The binder, an antibody Fv, covers a surface of small ribosomal subunit protein bS16 where strands bearing greasy and charged side chains meet a helix with a tryptophan and several lysines. All structures and outcomes here are computed, not measured.

Target: MAVKLRLKRIGGRQKPFYRIVAADSRSPRDGKFIEMIGTYNPVKGKDEINIDEEKALKWLNNGAEVTDTVRNIFSRKGIMEKYANSKTKASKKEVKKD

Starting design: VH: EVQLVQSGAEVKKPGESLRISCKGSGYSFTDYKYSWVRQMPGKGLEWMGRIIPGYSITNYSPSFQGHVTLSADKSISTAYLQWSSLKASDTAIYYCAREEFSPYNYFDSWGQGTLVTVSS VL: DIQMTQSPSSLSASVGDRVTITCRASQSIFTDLNWYQQKPGKAPKLLIYAADKLESGVPSRFSGRLSGTDFTLTISSLQPEDFATYYCQQSFISPYTFGQGTKVEIK

Co-folded model of the target and the binder:
Amino acid sequence: MAVKLRLKRIGGRQKPFYRIVAADSRSPRDGKFIEMIGTYNPVKGKDEINIDEEKALKWLNNGAEVTDTVRNIFSRKGIMEKYANSKTKASKKEVKKD
Amino acid sequence: EVQLVQSGAEVKKPGESLRISCKGSGYSFTDYKYSWVRQMPGKGLEWMGRIIPGYSITNYSPSFQGHVTLSADKSISTAYLQWSSLKASDTAIYYCAREEFSPYNYFDSWGQGTLVTVSS
Amino acid sequence: DIQMTQSPSSLSASVGDRVTITCRASQSIFTDLNWYQQKPGKAPKLLIYAADKLESGVPSRFSGRLSGTDFTLTISSLQPEDFATYYCQQSFISPYTFGQGTKVEIK
């Protein structure tokens, strides 16, 4: 079953606020979601980003697809680097076994 | 009829292991999430963590991380709360609660509670 | 963590009284606030979800309101079966947190 990490808007038109959620890829953008991973409050000059890093990494390791916006947010918080590093360590471990 | 039936009361000594259960019936077990809530004697409610059986995902409150393990067996519609080493401070009533996959996470059904007593 | 400060911690009231219990969140939680009732020796029971939505089967004398980070549970005319402890609970961000409870007792 495919899972996507995406933004879900909960703020009004004049005060946007987003959940970062894991959702089934077939679910509508404004529909049900599996769980909340964090929040994104876009404020000019000082965006507020709060992410449960353990949840984010769990979903990435489970093969969840990530929207461009969420990928950018994760990169700004160092999560994509941690994810890439964990894959690199696993690959080096396998190669050293010769 | 929707029911969450928990295993019976337990009396244990510090250092012992324990697993308690919560069996769901009257609905599709994997359509929901399951939280465990502790209530110490004379105290309020504390969220311990949640399992999402359909995706094999667990989340723990920082206060319980590393002390308890949540699990589920989908084939028998049962969620579990487990300690590898009980402490006297684990004496409490433990509730399981069912939660929908909705934008508003609320506990719409609760088990009857399991009293766990840990004493020397 | 989001702290939920519930007040009062206890109150005494008579049958027929209007009772108001408040709960304040330490940050914005939008409408992700639930109210539960717990009678001695029993599991909690959901009353109100999403701040102001009445759960099916719950009497209409129960209502919820919000203003910013302040949430209220009101019982318009207290009945004998309403003497219990009431908890608010935020469901916006993990870990979910409860208020410390409000015990409603017979005057």
């Amino acid at each position: 079953m495919a899972v996507k990490l995406r933004l879900k808007r909960i703020g009004g038109r004049q005060k946007p606020f987003y959940r970062i959620v894991a959702a089934d890829s077939r679910s509508p953008r404004d529909g049900k979601f599996i769980e909340m991973i964090g929040t994104y409050n876009p404020v000019k000059g000082k965006d507020e980003i709060n992410i449960d890093e353990e949840k984010a990494l769990k979903w990435l390791n489970n093969g969840a697809e990530v929207t461009d916006t969420v990928r950018n947010i994760f990169s700004r918080k160092g999560i994509m680097e941690k994810y890439a590093n964990s894959k690199t360590k696993a690959s080096k471990k396998e190669v050293k076994k010769d | 009829e929707v029911q969450l039936v928990q295993s019976g009361a337990e009396v244990k000594k510090p250092g012992e292991s324990l697993r308690i259960s919560c069996k769901g019936s009257g609905y599709s077990f994997t359509d929901y999430k399951y939280s465990w809530v502790r209530q110490m004697p004379g105290k309020g409610l504390e969220w311990m963590g949640r399992i999402i059986p359909g995706y094999s995902i667990t989340n723990y409150s920082p206060s319980f991380q590393g002390h308890v393990t949540l699990s589920a067996d989908k084939s028998i519609s049962t969620a579990y709360l487990q300690w590898s080493s009980l402490k006297a401070s684990d004496t409490a009533i433990y509730y399981c609660a069912r939660e929908e996959f909705s934008p508003y996470n609320y506990f719409d059904s609760w088990g009857q509670g399991t009293l766990v007593t840990v004493s020397s | 963590d989001i702290q939920m400060t519930q007040s009062p911690s206890s109150l005494s009231a008579s049958v027929g009284d209007r009772v108001t219990i408040t709960c304040r969140a330490s940050q914005s939680i939008f409408t992700d606030l639930n109210w539960y009732q717990q009678k001695p020796g029993k599991a909690p029971k959901l009353l109100i979800y999403a701040a102001d939505k009445l759960e099916s089967g719950v009497p209409s004398r129960f209502s919820g309101r919000l203003s910013g980070t302040d949430f209220t549970l009101t019982i318009s005319s207290l009945q004998p079966e309403d003497f219990a402890t009431y908890y608010c609970q935020q469901s916006f961000i993990s870990p979910y947190t409860f208020g410390q409870g409000t015990k409603v007792e017979i005057k």

H: and L: mark the binder's heavy and light chains, each numbered sequentially. Unprefixed residues belong to the target.

## Candidate 1

Problem: Should H:Arg50Met + L:Phe92Asp bind worse than the starting design, our first parent sequence?

Solution: Yes, it is predicted to bind far worse. In CDR-H2, H:Arg50 forms a salt bridge with Glu35, while L:Phe92 in CDR-L3 rests against Ile10, Phe17, Arg19 and Thr39. Methionine lacks the charge and aspartate the aromatic surface. Either loss could matter, but the candidate cannot be placed reliably on the target.

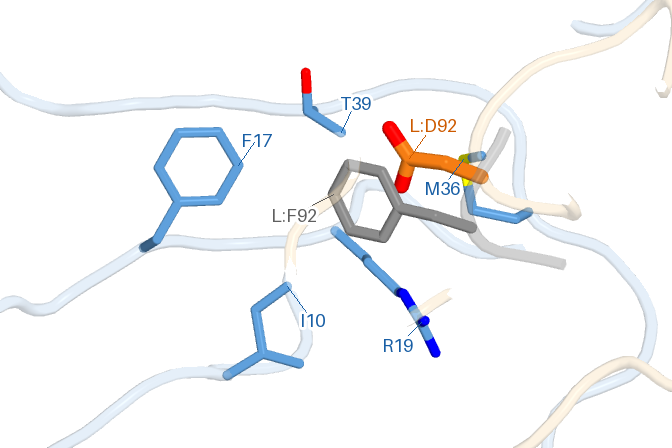
L:Phe92Asp near Ile10, Phe17, Arg19 and Thr39, with the old side chain gray, the new orange and target residues blue. In every panel, a dashed line is a polar contact in that particular model; the text counts only contacts that most of the models share.

## Candidate 2

Problem: If we introduce H:Ile57Val, should the binder improve?

Solution: No, expect no meaningful change. This CDR-H2 residue leans on Trp59 in the helix with or without its extra carbon, suggesting that valine supplies enough hydrophobic surface. H:Tyr55 gains a hydrogen bond to Asp24 without evident benefit, and isoleucine stays.

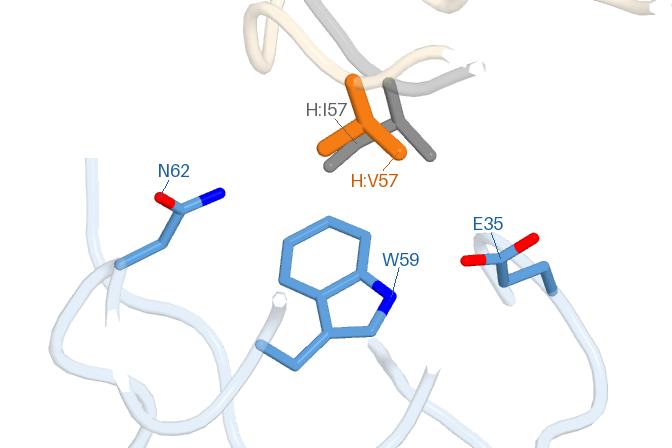
H:Ile57Val beside Glu35, Trp59 and Asn62.

## Candidate 3

Problem: What does H:Phe101Tyr do to affinity?

Solution: It raises predicted affinity and joins the parent sequence. Both rings lie against Ile34 from CDR-H3, and the added hydroxyl has no evident partner. Neighboring H:Glu100 gains a salt bridge with Lys32, so the benefit may be indirect.

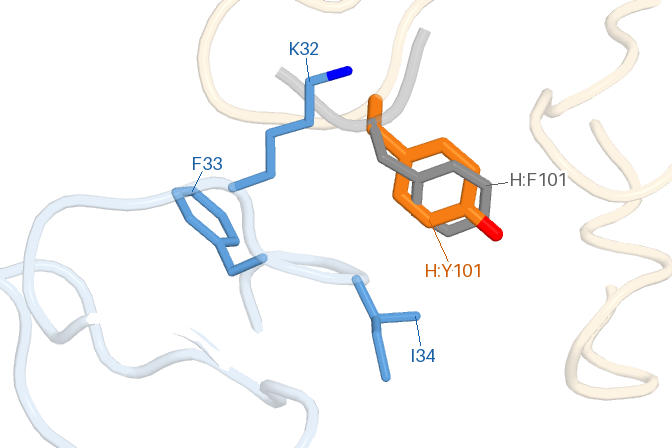
H:Phe101Tyr beside Lys32, Phe33 and Ile34.

## Candidate 4

Problem: Is H:Ile57Val + H:Tyr101Thr + H:Ser102Ala a good or bad idea for binding?

Solution: Neither; predicted binding holds steady, and the parent sequence stays. Valine keeps Trp59 but loses Lys58, while the new CDR-H3 residues only graze the Phe33 and Ile34 patch. The binder shifts, losing the Lys32 salt bridge and the contact of L:Ile93 with Met36. New CDR-H2 contacts with Glu54, Lys55 and Trp59 may compensate.

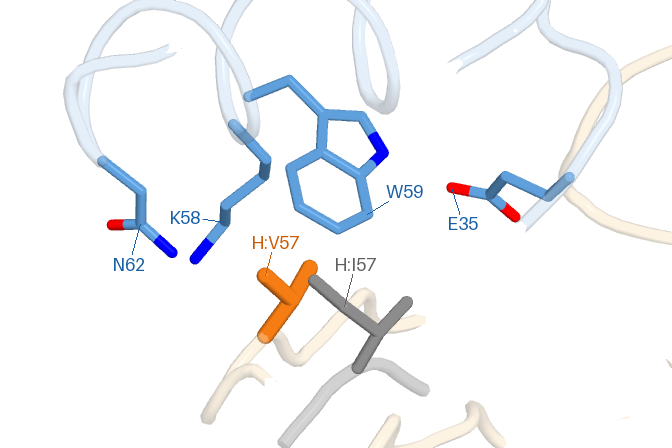
H:Ile57Val near Lys58, Trp59 and Asn62.

## Candidate 5

Problem: Where does H:Tyr101Leu + L:Ile93Ser + L:Ser94Trp stand relative to the parent sequence?

Solution: Far behind in predicted binding. The changes replace the ring on Ile34, remove a hydrophobic CDR-L3 partner for Met36, and put a bulky tryptophan where serine just reaches Lys55. Lost packing or crowding is plausible, but no dependable structure emerges to tell them apart.

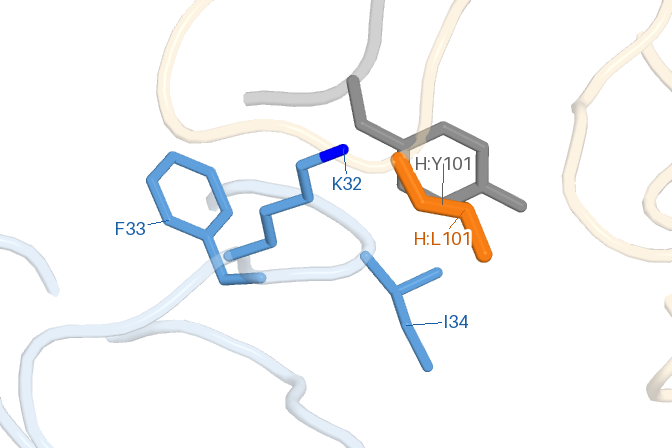
H:Tyr101Leu with Lys32, Phe33 and Ile34.

## Candidate 6

Problem: Might H:Ser102Thr bind more poorly?

Solution: Yes, poorer binding is expected. Serine in CDR-H3 sits against Phe33, whereas threonine hardly meets it. The branched side chain may keep the loop from approaching closely.

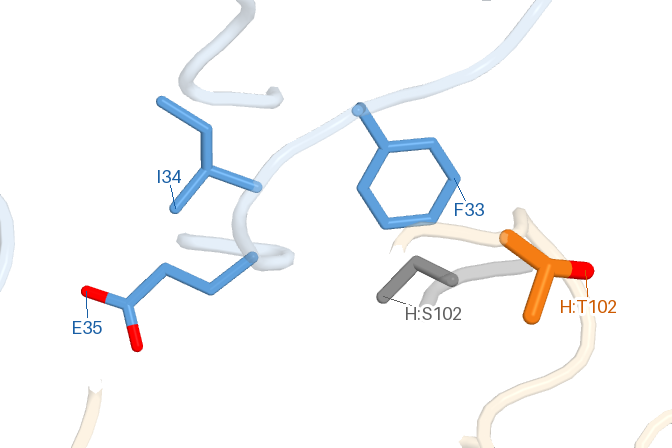
H:Ser102Thr near Phe33, Ile34 and Glu35.

## Candidate 7

Problem: Should H:Thr58Ser bind worse than the parent sequence?

Solution: No, the prediction is about the same, and threonine stays. This CDR-H2 position hydrogen bonds to Lys58 through its backbone in both versions, which probably makes the methyl group dispensable.

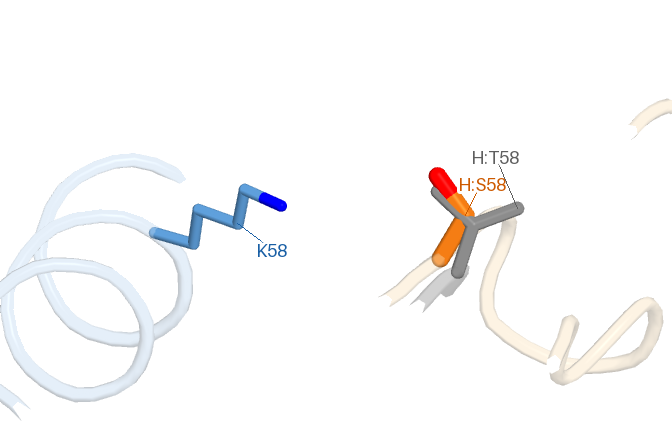
H:Thr58Ser beside Lys58.

## Candidate 8

Problem: Should we expect improvement from H:Gly54Leu + H:Tyr101Phe + H:Pro103Glu?

Solution: No, expect little difference; none is carried forward. In CDR-H3, H:Glu103 trades proline's contact with Phe33 for a salt bridge with Lys8. H:Phe101 still covers Ile34, but the Lys32 bridge disappears, and H:Leu54 in CDR-H2 merely brushes Met1. Since candidate 3 favors tyrosine, a gain elsewhere may offset its removal.

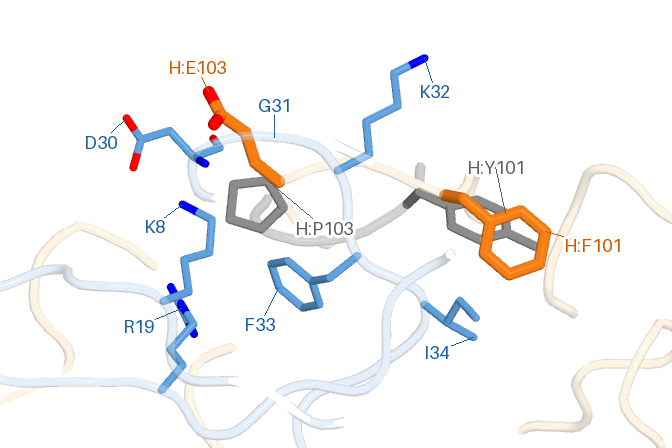
H:Pro103Glu + H:Tyr101Phe near Lys8, Arg19, Lys32, Phe33 and Ile34.

## Candidate 9

Problem: How does H:Ile57Leu + H:Tyr101Leu + H:Ser102Pro affect affinity?

Solution: It sharply lowers predicted affinity. The replaced residues touch Lys58 and Trp59, Ile34, and Phe33, respectively. Proline restricts the backbone and removes an amide hydrogen, which could disturb CDR-H3, but without a trustworthy model of the complex no single change takes the blame.

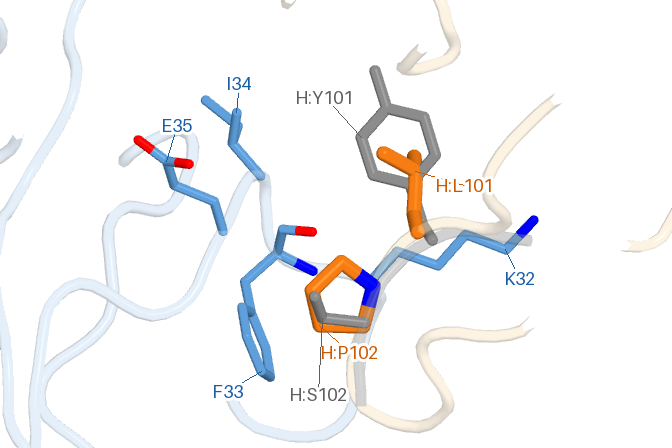
H:Ser102Pro + H:Tyr101Leu with Lys32, Phe33, Ile34 and Glu35.

## Candidate 10

Problem: H:Thr58Asp + H:Glu100Tyr + L:Asp32Tyr: good or bad for binding?

Solution: Bad; computed binding drops. The backbone bond to Lys58 survives, but H:Tyr100 only skims Lys32, and L:Tyr32 in CDR-L1 lies against Arg19 without pairing its charge. Losing these salt bridges probably outweighs a new bond from the H:Pro103 backbone to Arg19.

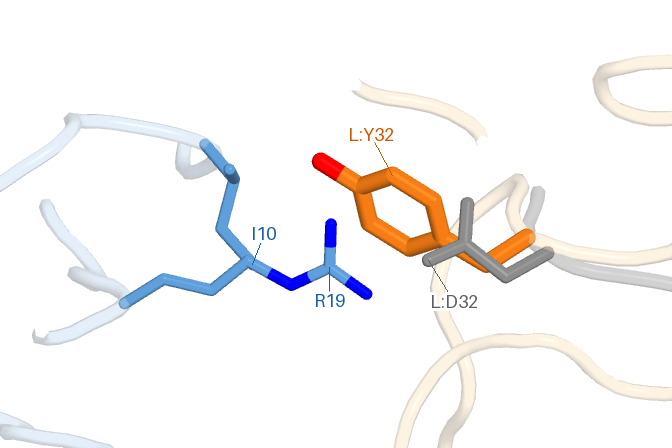
L:Asp32Tyr beside Ile10 and Arg19.

## Candidate 11

Problem: Where does H:Tyr101Leu + H:Pro103Glu + L:Phe30Ile stand against the parent sequence?

Solution: Ahead in predicted binding, so all three are carried forward. H:Glu103 gives up proline's Phe33 contact to pair with positive Lys8 and Arg19. H:Leu101 touches Lys32 as well as Ile34, and L:Ile30 in CDR-L1 keeps Phe17 but leaves Ile10.

The binder shifts: H:Lys33 pairs with Glu35, H:Ile57 reaches Asn62, and H:Ser102 bonds backbone to backbone with Ile34. These gains apparently outweigh losing the Lys32 bridge and the contacts of H:Ile52 with Ile34 and L:Ile93 with Met36. This comparison cannot apportion the credit.

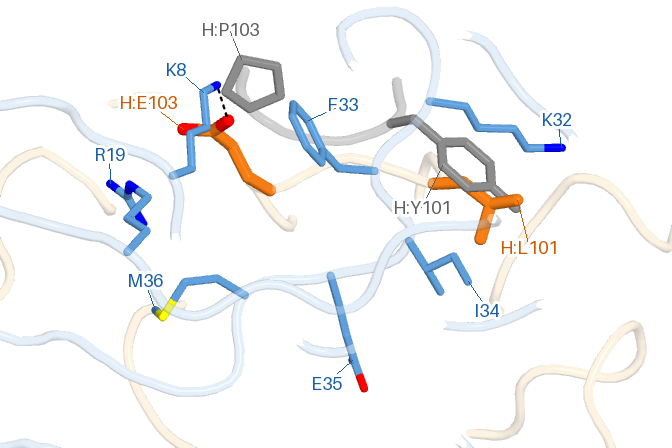
H:Pro103Glu + H:Tyr101Leu near Lys8, Arg19, Lys32, Phe33 and Ile34.

## Candidate 12

Problem: If we introduce H:Leu101Tyr + H:Ser102Gly, should the binder improve?

Solution: Yes, improvement is expected, and both enter the parent sequence. Tyrosine keeps Ile34 but drops leucine's contact with Lys32, while glycine preserves the backbone bonds to Phe33 and Ile34. The contacts do not explain the gain, though glycine's flexibility might ease that close approach.

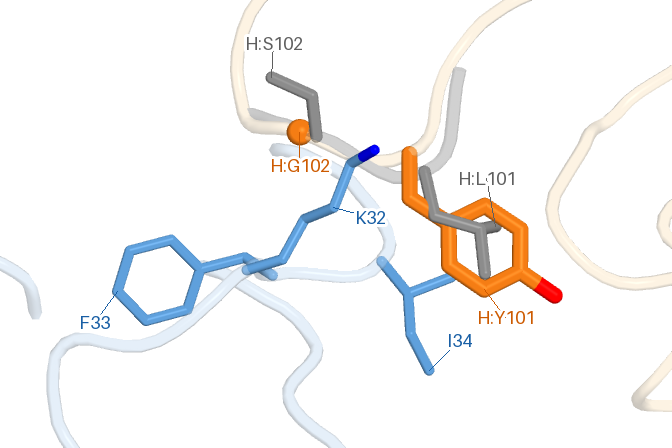
H:Ser102Gly + H:Leu101Tyr beside Lys32, Phe33 and Ile34.

## Candidate 13

Problem: What does L:Ile30Phe do to affinity?

Solution: It lowers predicted affinity greatly. Isoleucine touches Phe17 and Thr39; the restored ring touches Ile10 and Phe17. Although H:Ile52 regains Ile34, the heavy chain loses the H:Lys33 bridge to Glu35, the H:Gly102 bond to Ile34 and the H:Asn59 contact with Glu54. The smaller isoleucine, which stays, seems to let the whole binder seat better.

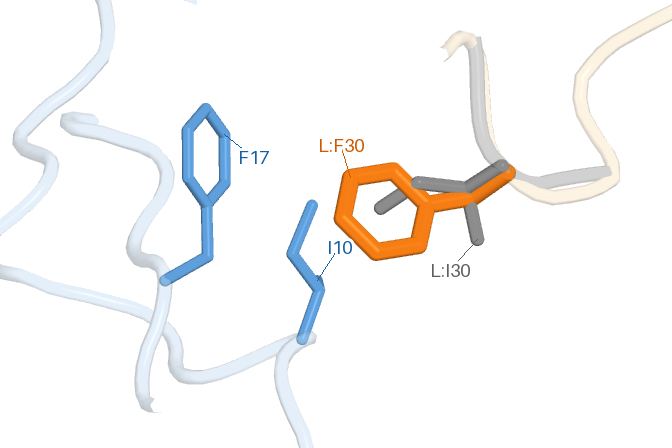
L:Ile30Phe near Ile10 and Phe17, with the old binder laid onto the new pose.

## Candidate 14

Problem: Is L:Thr31Asn a good or bad idea?

Solution: Neither; modelled binding holds steady, and threonine stays. Asparagine turns a glancing CDR-L1 contact with Arg19 into a hydrogen bond, perhaps worth little more than the bonds to water it replaces.

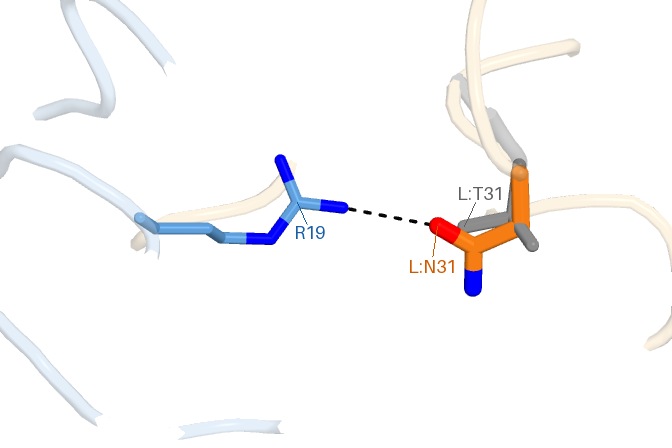
L:Thr31Asn beside Arg19.

## Candidate 15

Problem: Might H:Arg50Val + H:Tyr55Leu + H:Asn59Gly bind more poorly?

Solution: Yes, far poorer binding is expected. These CDR-H2 changes remove a salt bridge to Glu35, a contact with Glu54, and a tyrosine that nestles among Val3, Ile34 and Trp59 while hydrogen bonding to Asp24. The smaller replacements probably cannot do those jobs, but their placement is too uncertain to say which loss dominates.

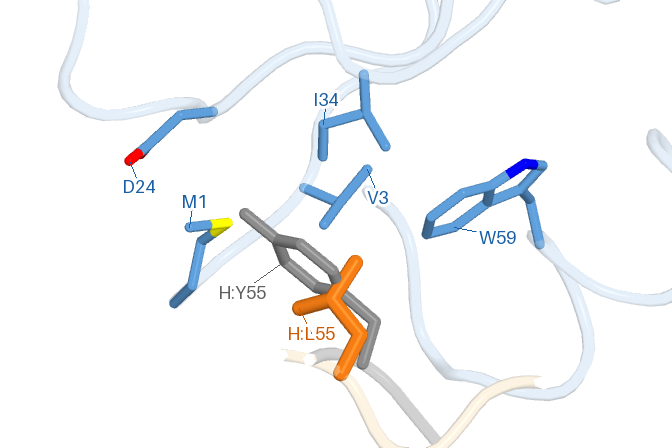
H:Tyr55Leu with Met1, Val3, Asp24, Ile34 and Trp59.

## What the target favors

Candidate 12 is the best overall, differing from the start by H:Phe101Tyr + H:Ser102Gly + H:Pro103Glu + L:Phe30Ile. It is predicted to bind far better than the start, with moderate confidence in the modelled interface.

Final design: VH: EVQLVQSGAEVKKPGESLRISCKGSGYSFTDYKYSWVRQMPGKGLEWMGRIIPGYSITNYSPSFQGHVTLSADKSISTAYLQWSSLKASDTAIYYCAREEYGEYNYFDSWGQGTLVTVSS VL: DIQMTQSPSSLSASVGDRVTITCRASQSIITDLNWYQQKPGKAPKLLIYAADKLESGVPSRFSGRLSGTDFTLTISSLQPEDFATYYCQQSFISPYTFGQGTKVEIK

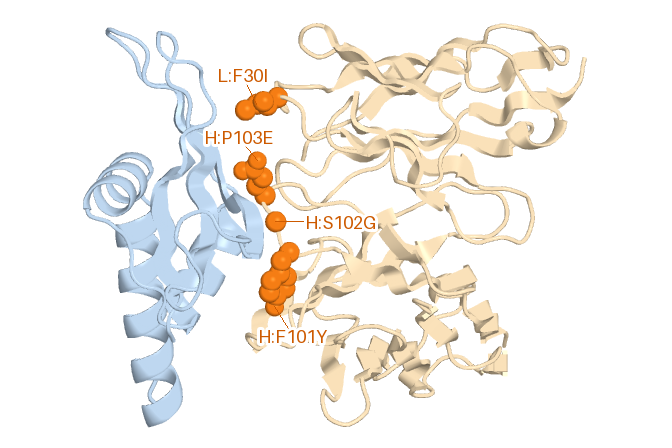
The final complex, with the target pale blue, the binder pale orange and side chains that differ from the start as orange spheres.

The predictions favor a CDR-H3 that lies close along Phe33 and Ile34, with the ring of H:Tyr101 beside a small residue such as H:Gly102. They favor acids facing the target's basic residues: H:Glu100 for Lys32, H:Glu103 for Lys8 and L:Asp32 for Arg19. Conversely, positive H:Lys33 and H:Arg50 meet Glu35.

Packing comes from aromatic H:Tyr55 and aliphatic H:Ile57 around Trp59, compact L:Ile30 on Phe17, and aromatic L:Phe92 over Met36 and Thr39. Single changes support H:Tyr101 and L:Ile30 directly; most other preferences rest on contacts and combined changes. H:Ile57Val, H:Thr58Ser and L:Thr31Asn appear tolerated.

The predictions disfavor branched H:Thr102 and, alongside the final CDR-H3, bulky L:Phe30. They also disfavor combinations that introduce H:Pro102 or L:Trp94, replace H:Glu100 and L:Asp32 with neutral rings, or remove H:Arg50 along with an aromatic anchor.